Shaping a helical minibinder against DhaM

A site built from helices and their adjoining loops poses a mixed chemical problem. Nonpolar side chains, charged groups and exposed backbone lie close together, and a binder has to repay the cost of stripping water from whatever it covers. The target here was DhaM, the phosphoryl donor subunit of dihydroxyacetone kinase from Enterococcus, and the binder was a 68-residue minibinder.

Target sequence: MNGILLVSHSKKITDGLKEMIEEMIGTDSKASIYSLGGMEDGRLGTSATKILDGIQECKDFRNIFIFCDIGSAVLSAEVAIEMASEELLKKIMLIDAPLVEGAFTVSVQASVMNSKEDILKDILSYY

Starting binder: NEEIEELERELREKAARYQNAVKIVRRIESGFGADSPLGRRLLRQAQQLAIRMGLELRRARRRLRRAQ

Structure prediction before any mutation:
Amino acid sequence: MNGILLVSHSKKITDGLKEMIEEMIGTDSKASIYSLGGMEDGRLGTSATKILDGIQECKDFRNIFIFCDIGSAVLSAEVAIEMASEELLKKIMLIDAPLVEGAFTVSVQASVMNSKEDILKDILSYY
Amino acid sequence: NEEIEELERELREKAARYQNAVKIVRRIESGFGADSPLGRRLLRQAQQLAIRMGLELRRARRRLRRAQ
């Protein structure tokens, strides 16, 4: 299993993106998609605690890929990663790629492959 | 025979990956891959993935045959 964590200031953006990706990869995929945009109560913003909770749900997964839409979402994700356990840190990759294109690209690969090198091969060619 | 059992597990895993890659291609073709630049790139990506998984499956079959 691979975790795909979507982070944005808007819950509606990450909910919609999750829905679109799941339509593409299906519900029987090795990739699980997590909508982590917005605050816990759904307001605009980012929550490191919400992101950390998503990371914890993926504790038994092979890889955890995090995608953010803008710089302040990146900061919240970085705080959440720092709060994660040492054993989880080696599974977590904060991907420097556009949220929509990056999440789709990695989700296709992660639904089939387990190796992070193989999964990230095409995305790394953009950056 | 432990070597043969390991090769059989690998074969089943590669077959499952190939089947999943083919399912993704079909989903993009049937609805998600409407005429858009993103949809076309994702379709090409999924097709290339299916080709790679098919080659890996063929290689796994050959390895098992040689070990038997």
């Amino acid at each position: 299993m691979n975790g795909i964590l979507l982070v944005s200031h808007s819950k509606k953006i990450t909910d919609g993106l999750k829905e679109m990706i799941e339509e593409m990869i299906g519900t029987d995929s090795k990739a699980s998609i997590y909508s982590l945009g917005g605050m816990e109560d759904g307001r605009l913003g980012t929550s490191a605690t919400k992101i950390l909770d998503g990371i914890q749900e993926c504790k038994d997964f092979r890889n955890i890929f995090i995608f953010c839409d803008i710089g302040s979402a990146v900061l919240s994700a970085e705080v959440a990663i720092e709060m994660a356990s040492e054993e989880l840190l080696k599974k977590i990759m904060l991907i420097d790629a556009p949220l929509v294109e990056g999440a789709f690209t990695v989700s296709v690969q992660a639904s089939v492959m387990n190796s992070k090198e193989d999964i990230l091969k095409d995305i790394l060619s953009y950056y | 025979n432990e070597e043969i059992e390991e090769l059989e597990r690998e074969l089943r895993e590669k077959a499952a990956r190939y089947q999943n890659a083919v399912k993704i291609v079909r989903r993009i073709e049937s609805g998600f891959g409407a005429d858009s630049p993103l949809g076309r790139r994702l379709l090409r990506q999924a097709q290339q993935l299916a080709i790679r998984m098919g080659l890996e499956l063929r290689r796994a079959r050959r390895r098992l045959r040689r070990a038997q």

All structures and binding effects described here were computed, and none was measured. Substitutions always refer to the binder, and each design was built on the running best and compared with it.

The first design carried N20→Q/L38→F, in helix 1 and helix 2 respectively. The starting binder could not be placed reliably on the target, so the old residues had no assignable contacts. Predicted binding went up sharply, and this became the running best. Q20 hydrogen-bonded to the backbone of target I25 and lay against target V112, while F38 rested on target E101 and F104. A longer amide and a broad ring plausibly anchored both helices, though their contributions could not be separated.

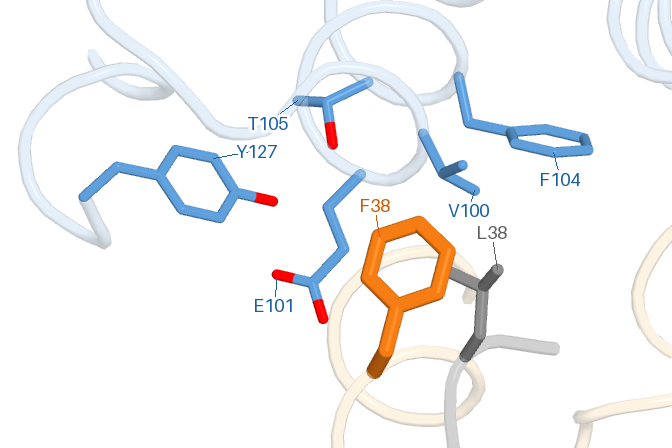
L38→F, with the old side chain in gray, the new one in orange, and target V100, E101, F104, T105 and Y127 in blue. Only one of the repeated predictions is pictured each time, with dashes for its possible hydrogen bonds; the text goes by what most predictions agree on, which may be fewer bonds.

Next came Q45→E/L49→M in helix 2. Q45 had grazed target T105, Q109 and Y126, and L49 had covered target V108, Q109, V112 and M113. In this variant the binder's modelled hold was weaker, and the running best stood. M49 no longer reached target M113, and E45 sat against the like charge of target D122. Either drawback may have outweighed new contacts from binder F32 to target M24 and binder R41 to target Y127.

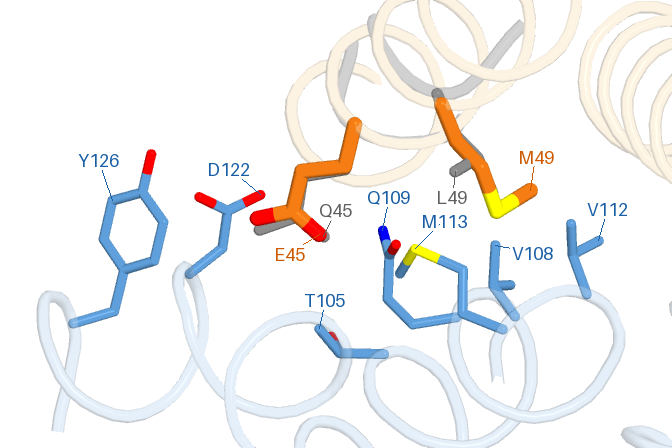
Q45→E/L49→M with target T105, V108, Q109, V112, M113 and D122.

R17→Q altered a helix 1 arginine that touched target V112 and hydrogen-bonded to its backbone, close to target K30. The complex was predicted to form more readily, and the substitution was kept. Q17 preserved those contacts with target V112, so the likely benefit was the removal of a positive charge beside a lysine. Binder Q20 also gained a hydrogen bond to target S111, and binder F32 met target M24.

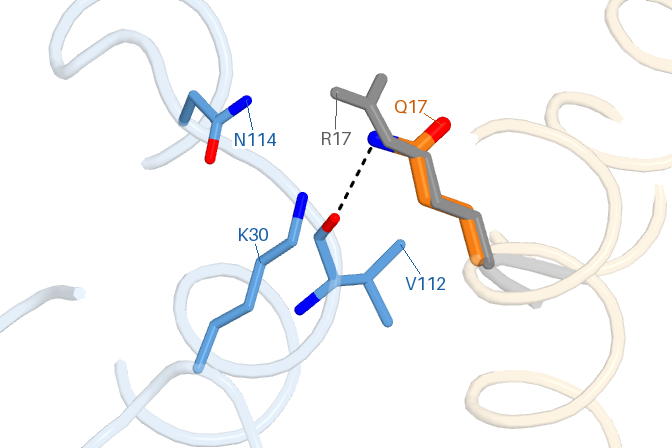
R17→Q with target K30, V112 and N114.

Q17→V/M53→I changed that glutamine along with a helix 2 methionine that also leaned on target V112. When modelled, the pair appeared to impair binding and was dropped. Both new residues still touched target V112, but the backbone hydrogen bond, which a valine side chain cannot make, was gone. So were the salt bridge from binder E13 to target K30 and the bond from binder Q20 to target S111. These polar losses probably outweighed contacts gained at target M24 and I25.

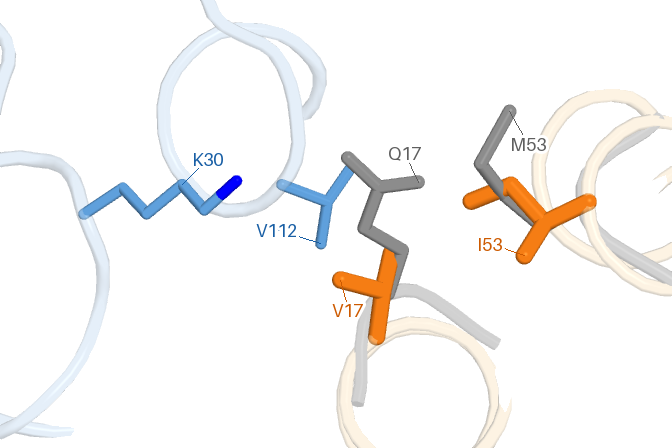
Q17→V/M53→I with target K30 and V112.

Q20→N/D35→S lay in helix 1. Q20 had bonded to target S111 and the backbone of target I25 while touching V112, whereas D35 had no lasting contact. Computed binding went down, and neither substitution was kept. N20 only brushed target S111 and V112, and binder E13 lost its salt bridge. Asparagine, one methylene shorter than glutamine, probably lacked the reach, although an effect of S35 could not be excluded.

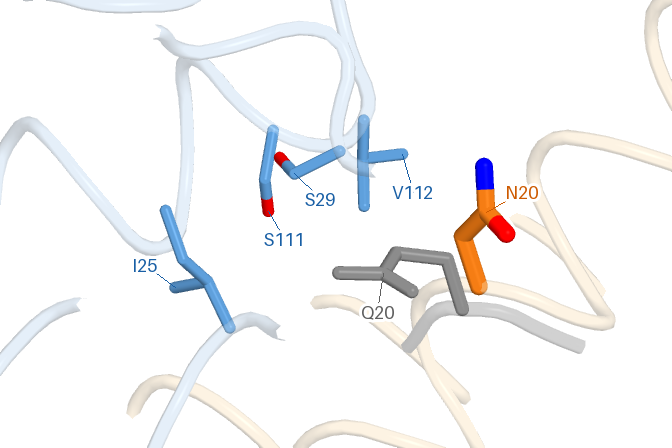
Q20→N with target I25, S29, S111 and V112.

F38→Y added a hydroxyl to the helix 2 ring that lay on target E101 and F104. The binder's predicted hold was far weaker, so F38 stayed. Y38 touched the same residues, and the contacts therefore did not explain the result. One possibility is that the hydroxyl was partly buried without a hydrogen-bonding partner.

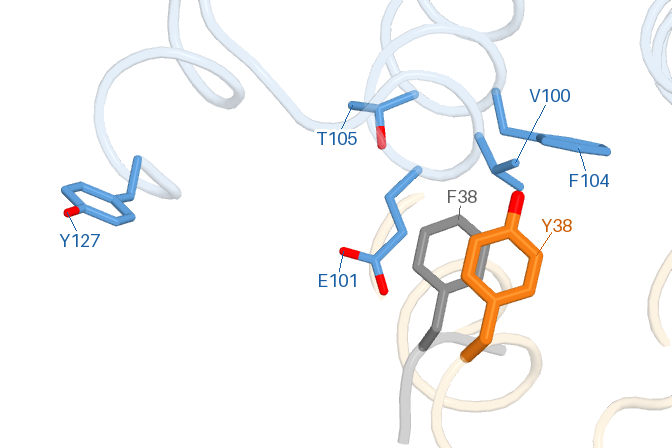
F38→Y with target V100, E101, F104, T105 and Y127.

One turn along helix 2, R41→L replaced an arginine that formed a salt bridge with target E101 and rested against target Y126. The complex was expected to form less readily, and R41 was retained. Leucine still met target Y126 but could not pair with the glutamate, and binder F32 lost touch with target M24. The arginine's charge thus seemed to supply something that nonpolar contact alone could not.

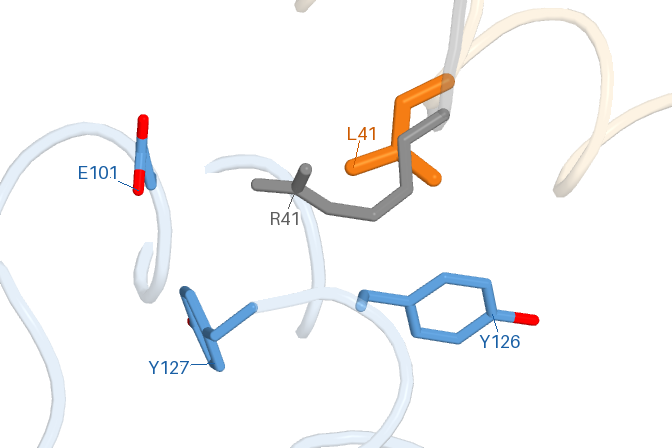
R41→L with target E101, Y126 and Y127.

I28→L exchanged isomers at a helix 1 position in contact with target M24. In the model this appeared to enhance binding, and the design became the running best. L28 still lay on target M24, while binder K23 gained a salt bridge to target D28 and binder Q45 a hydrogen bond to target Q109. Leucine branches farther from the backbone and suits helices better, which may have let the binder settle more favorably.

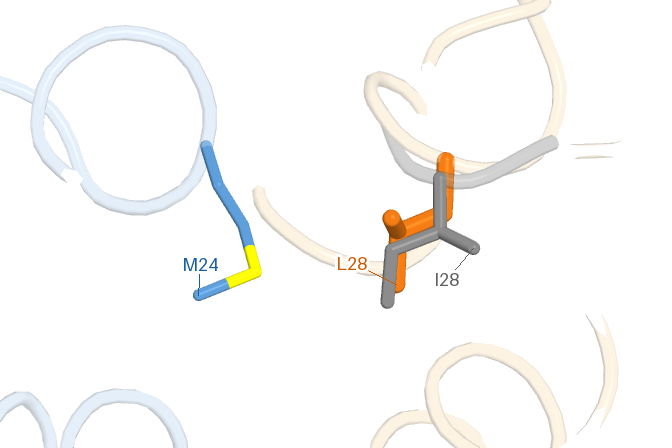
I28→L with target M24.

Q17→I/I24→K/R52→S/M53→Y spanned both helices. Q17 and M53 had contacted target V112, I24 had nestled among target M24, I25 and V108, and R52 had been near the like charge of target K121. Predicted binding went down steeply, and the whole set was discarded. No reliable pose emerged, so there were no new contacts to read. Burying a lysine among nonpolar side chains was a plausible cause, but the other substitutions could have shared the blame.

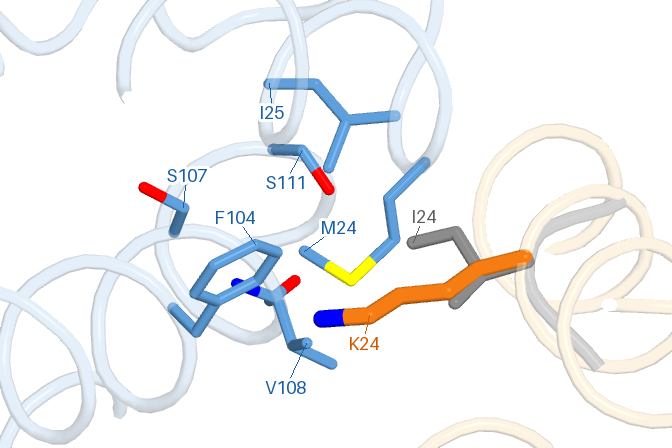
I24→K, laid onto the earlier design's pose, with target M24, I25, F104 and V108.

I24→V/S30→R/F32→M/R52→L again involved binder positions 24 and 52, facing the nonpolar cluster and target K121 respectively. Farther along helix 1, S30 had made no steady contact, and F32 had touched target M20 and F104. This variant's computed hold was stronger, and all four substitutions were carried forward. V24 kept target I25 and V108, M32 kept target F104, L52 grazed target M113, and R30 found no regular partner. Binder R27 gained a hydrogen bond to the backbone of target I25, while binder K23 lost its salt bridge. Relief of repulsion near target K121 may have helped, but no substitution was tested alone.

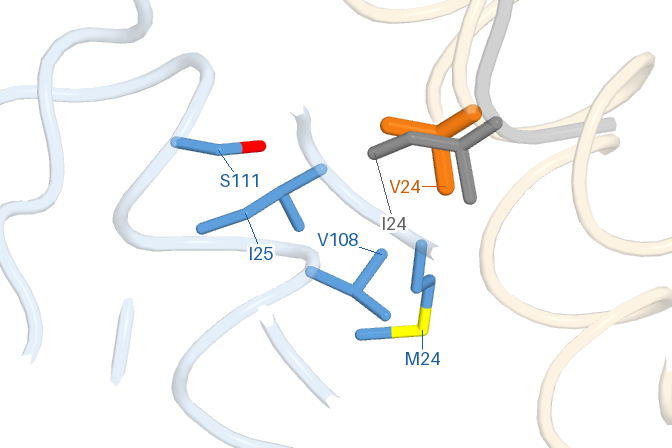
I24→V with target M24, I25, V108 and S111.

L42→V shortened a helix 2 side chain that pressed on target F104. The complex was predicted to form far less readily, and L42 remained. V42 no longer reached the ring and only skimmed target M24 and V108. It probably left a gap in the nonpolar core of the interface, and valine's lower helix propensity may have added to the cost.

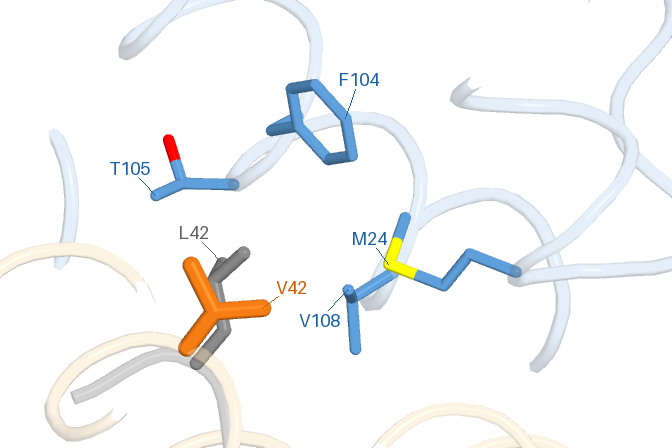
L42→V with target M24, F104, T105 and V108.

V24→Y put an aromatic ring on helix 1 where valine had met target I25 and V108. As modelled, it appeared to impair binding severely, and V24 was kept. The binder could no longer be positioned with confidence. Since valine and isoleucine had both been accommodated, tyrosine was probably too bulky, and perhaps too polar, for this space.

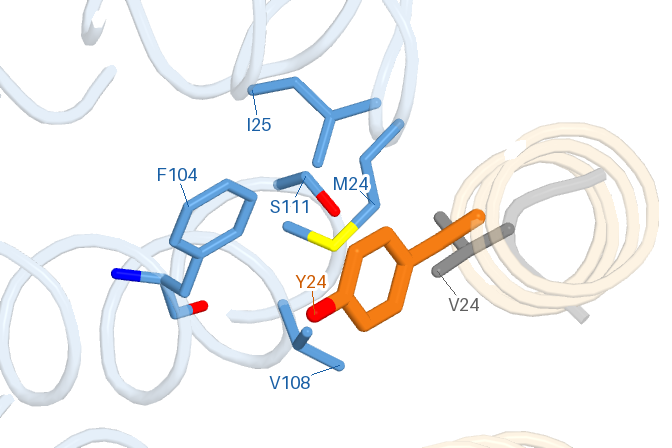
V24→Y, laid onto the earlier design's pose, with target M24, I25, F104, V108 and S111.

Another design combined Q20→N/V25→A/L28→I/L52→K. Q20 had engaged target I25, S29, S111 and V112, L28 had lain on target M24, L52 had grazed target M113, and V25 had no stable contact. Computed binding fell a long way, leaving the running best unchanged. N20 bonded only to the backbone of target S111, I28 still met target M24, and K52 brushed target M113 and D118. New packing at target V108 and V112 did not compensate. The shorter amide and the return to isoleucine both echoed earlier comparisons, though neither was isolated here.

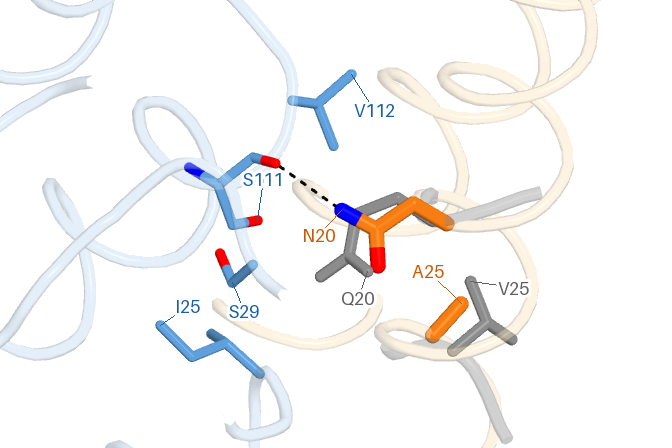
Q20→N/V25→A with target I25, S29, S111 and V112.

Q17→N/L49→I changed the helix 1 glutamine bonded to the backbone of target V112 and the helix 2 leucine spanning target V108, Q109, V112 and M113. The binder's modelled hold was much weaker, and the pair was set aside. N17 still touched target V112 but traded the backbone bond for one to target K30. I49 kept the leucine's neighbors, while binder Q45 lost its bond to target Q109. Rearranged hydrogen bonds may have contributed, but the contacts only partly explained so large a drop.

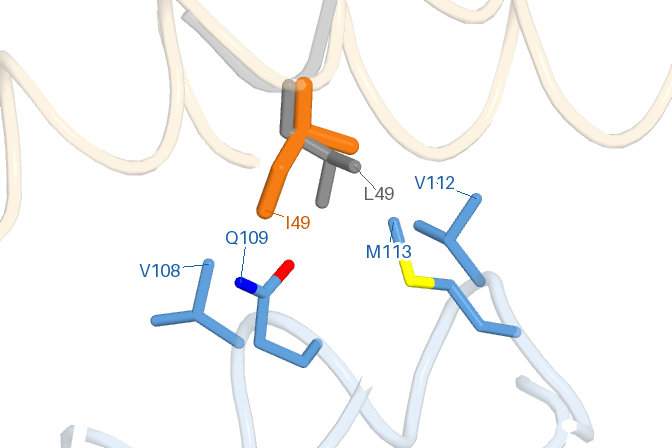
L49→I with target V108, Q109, V112 and M113.

L28→K/F38→I/R41→H/Q45→E altered one position on helix 1 and three on helix 2. L28 had touched target M24, F38 target E101 and F104, R41 target E101 and Y126, and Q45 target T105, V108 and Q109. The complex was expected to form far less readily, and none of these was adopted. With no dependable pose, the cause remained open. A charge beside methionine, a missing ring, a lost salt bridge and an acid near target D122 were all candidates.

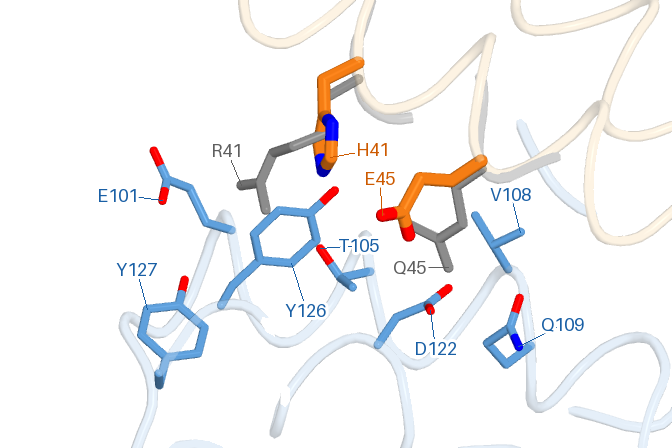
R41→H/Q45→E, laid onto the earlier design's pose, with target E101, T105, Q109, D122 and Y126.

G31→P replaced a glycine late in helix 1 that had no persistent contact with the target. In the model it appeared to impair binding, and G31 stayed. P31 made no steady contact either, so any explanation had to be indirect. Proline lacks a backbone NH and restricts the chain, and it may have distorted the approach to the turn between the helices.

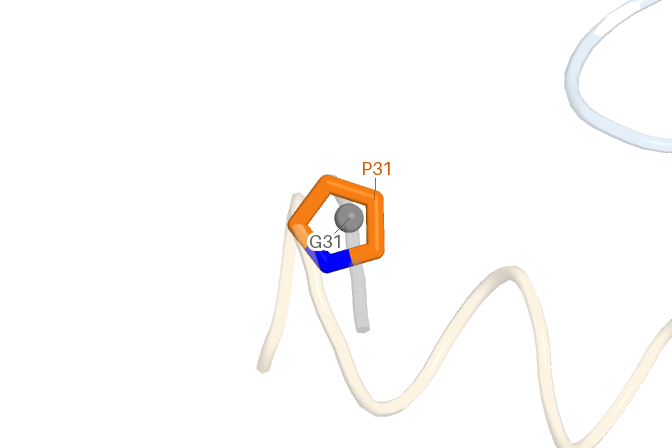
G31→P, with no target residue near enough to be drawn.

The best design overall was the one produced by I24→V/S30→R/F32→M/R52→L, which also inherited R17→Q/N20→Q/I28→L/L38→F. It was predicted to bind far better than the starting binder, and its interface was modelled with confidence.

Final binder: NEEIEELERELREKAAQYQQAVKVVRRLERGMGADSPFGRRLLRQAQQLAILMGLELRRARRRLRRAQ

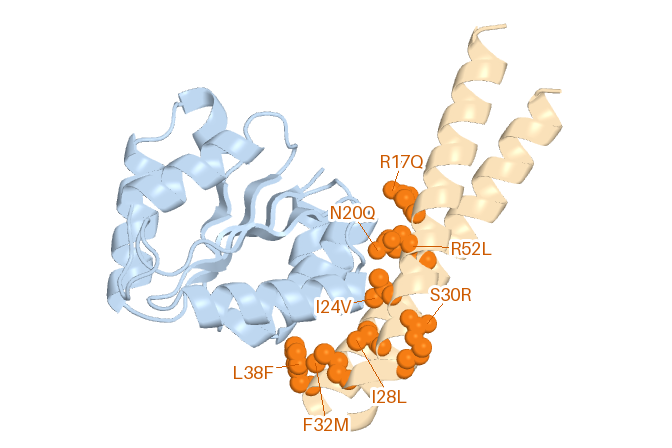
The whole final complex, with the target in pale blue, the binder in pale orange and the side chains that differ from the start as orange spheres.

Taken together, the predictions favored a closely fitted nonpolar core. On binder helix 1, that meant a compact aliphatic residue at 24 against target I25 and V108, and leucine at 28 against target M24. Binder F38 and L42, joined by M32, covered target F104, while binder L49 and M53 covered the region around target V112. Single substitutions gave the clearest evidence at binder positions 24, 28, 38 and 42.

Around that core, the predictions favored polar side chains with enough reach and a suitable charge. Binder glutamines at 17, 20 and 45 bonded to the target backbone at V112, I25 and T105 respectively, and binder R27 also reached the backbone of target I25. Binder E13 paired with target K30, and binder R41 with target E101. On the binder, the predictions argued against arginine at 17, tyrosine at 24 or 38, proline at 31, leucine at 41 and valine at 42. Less certainly, because these came with other substitutions, they also disfavored shorter amides at 17 and 20, lysine at 24 or 28, and an acid at 45.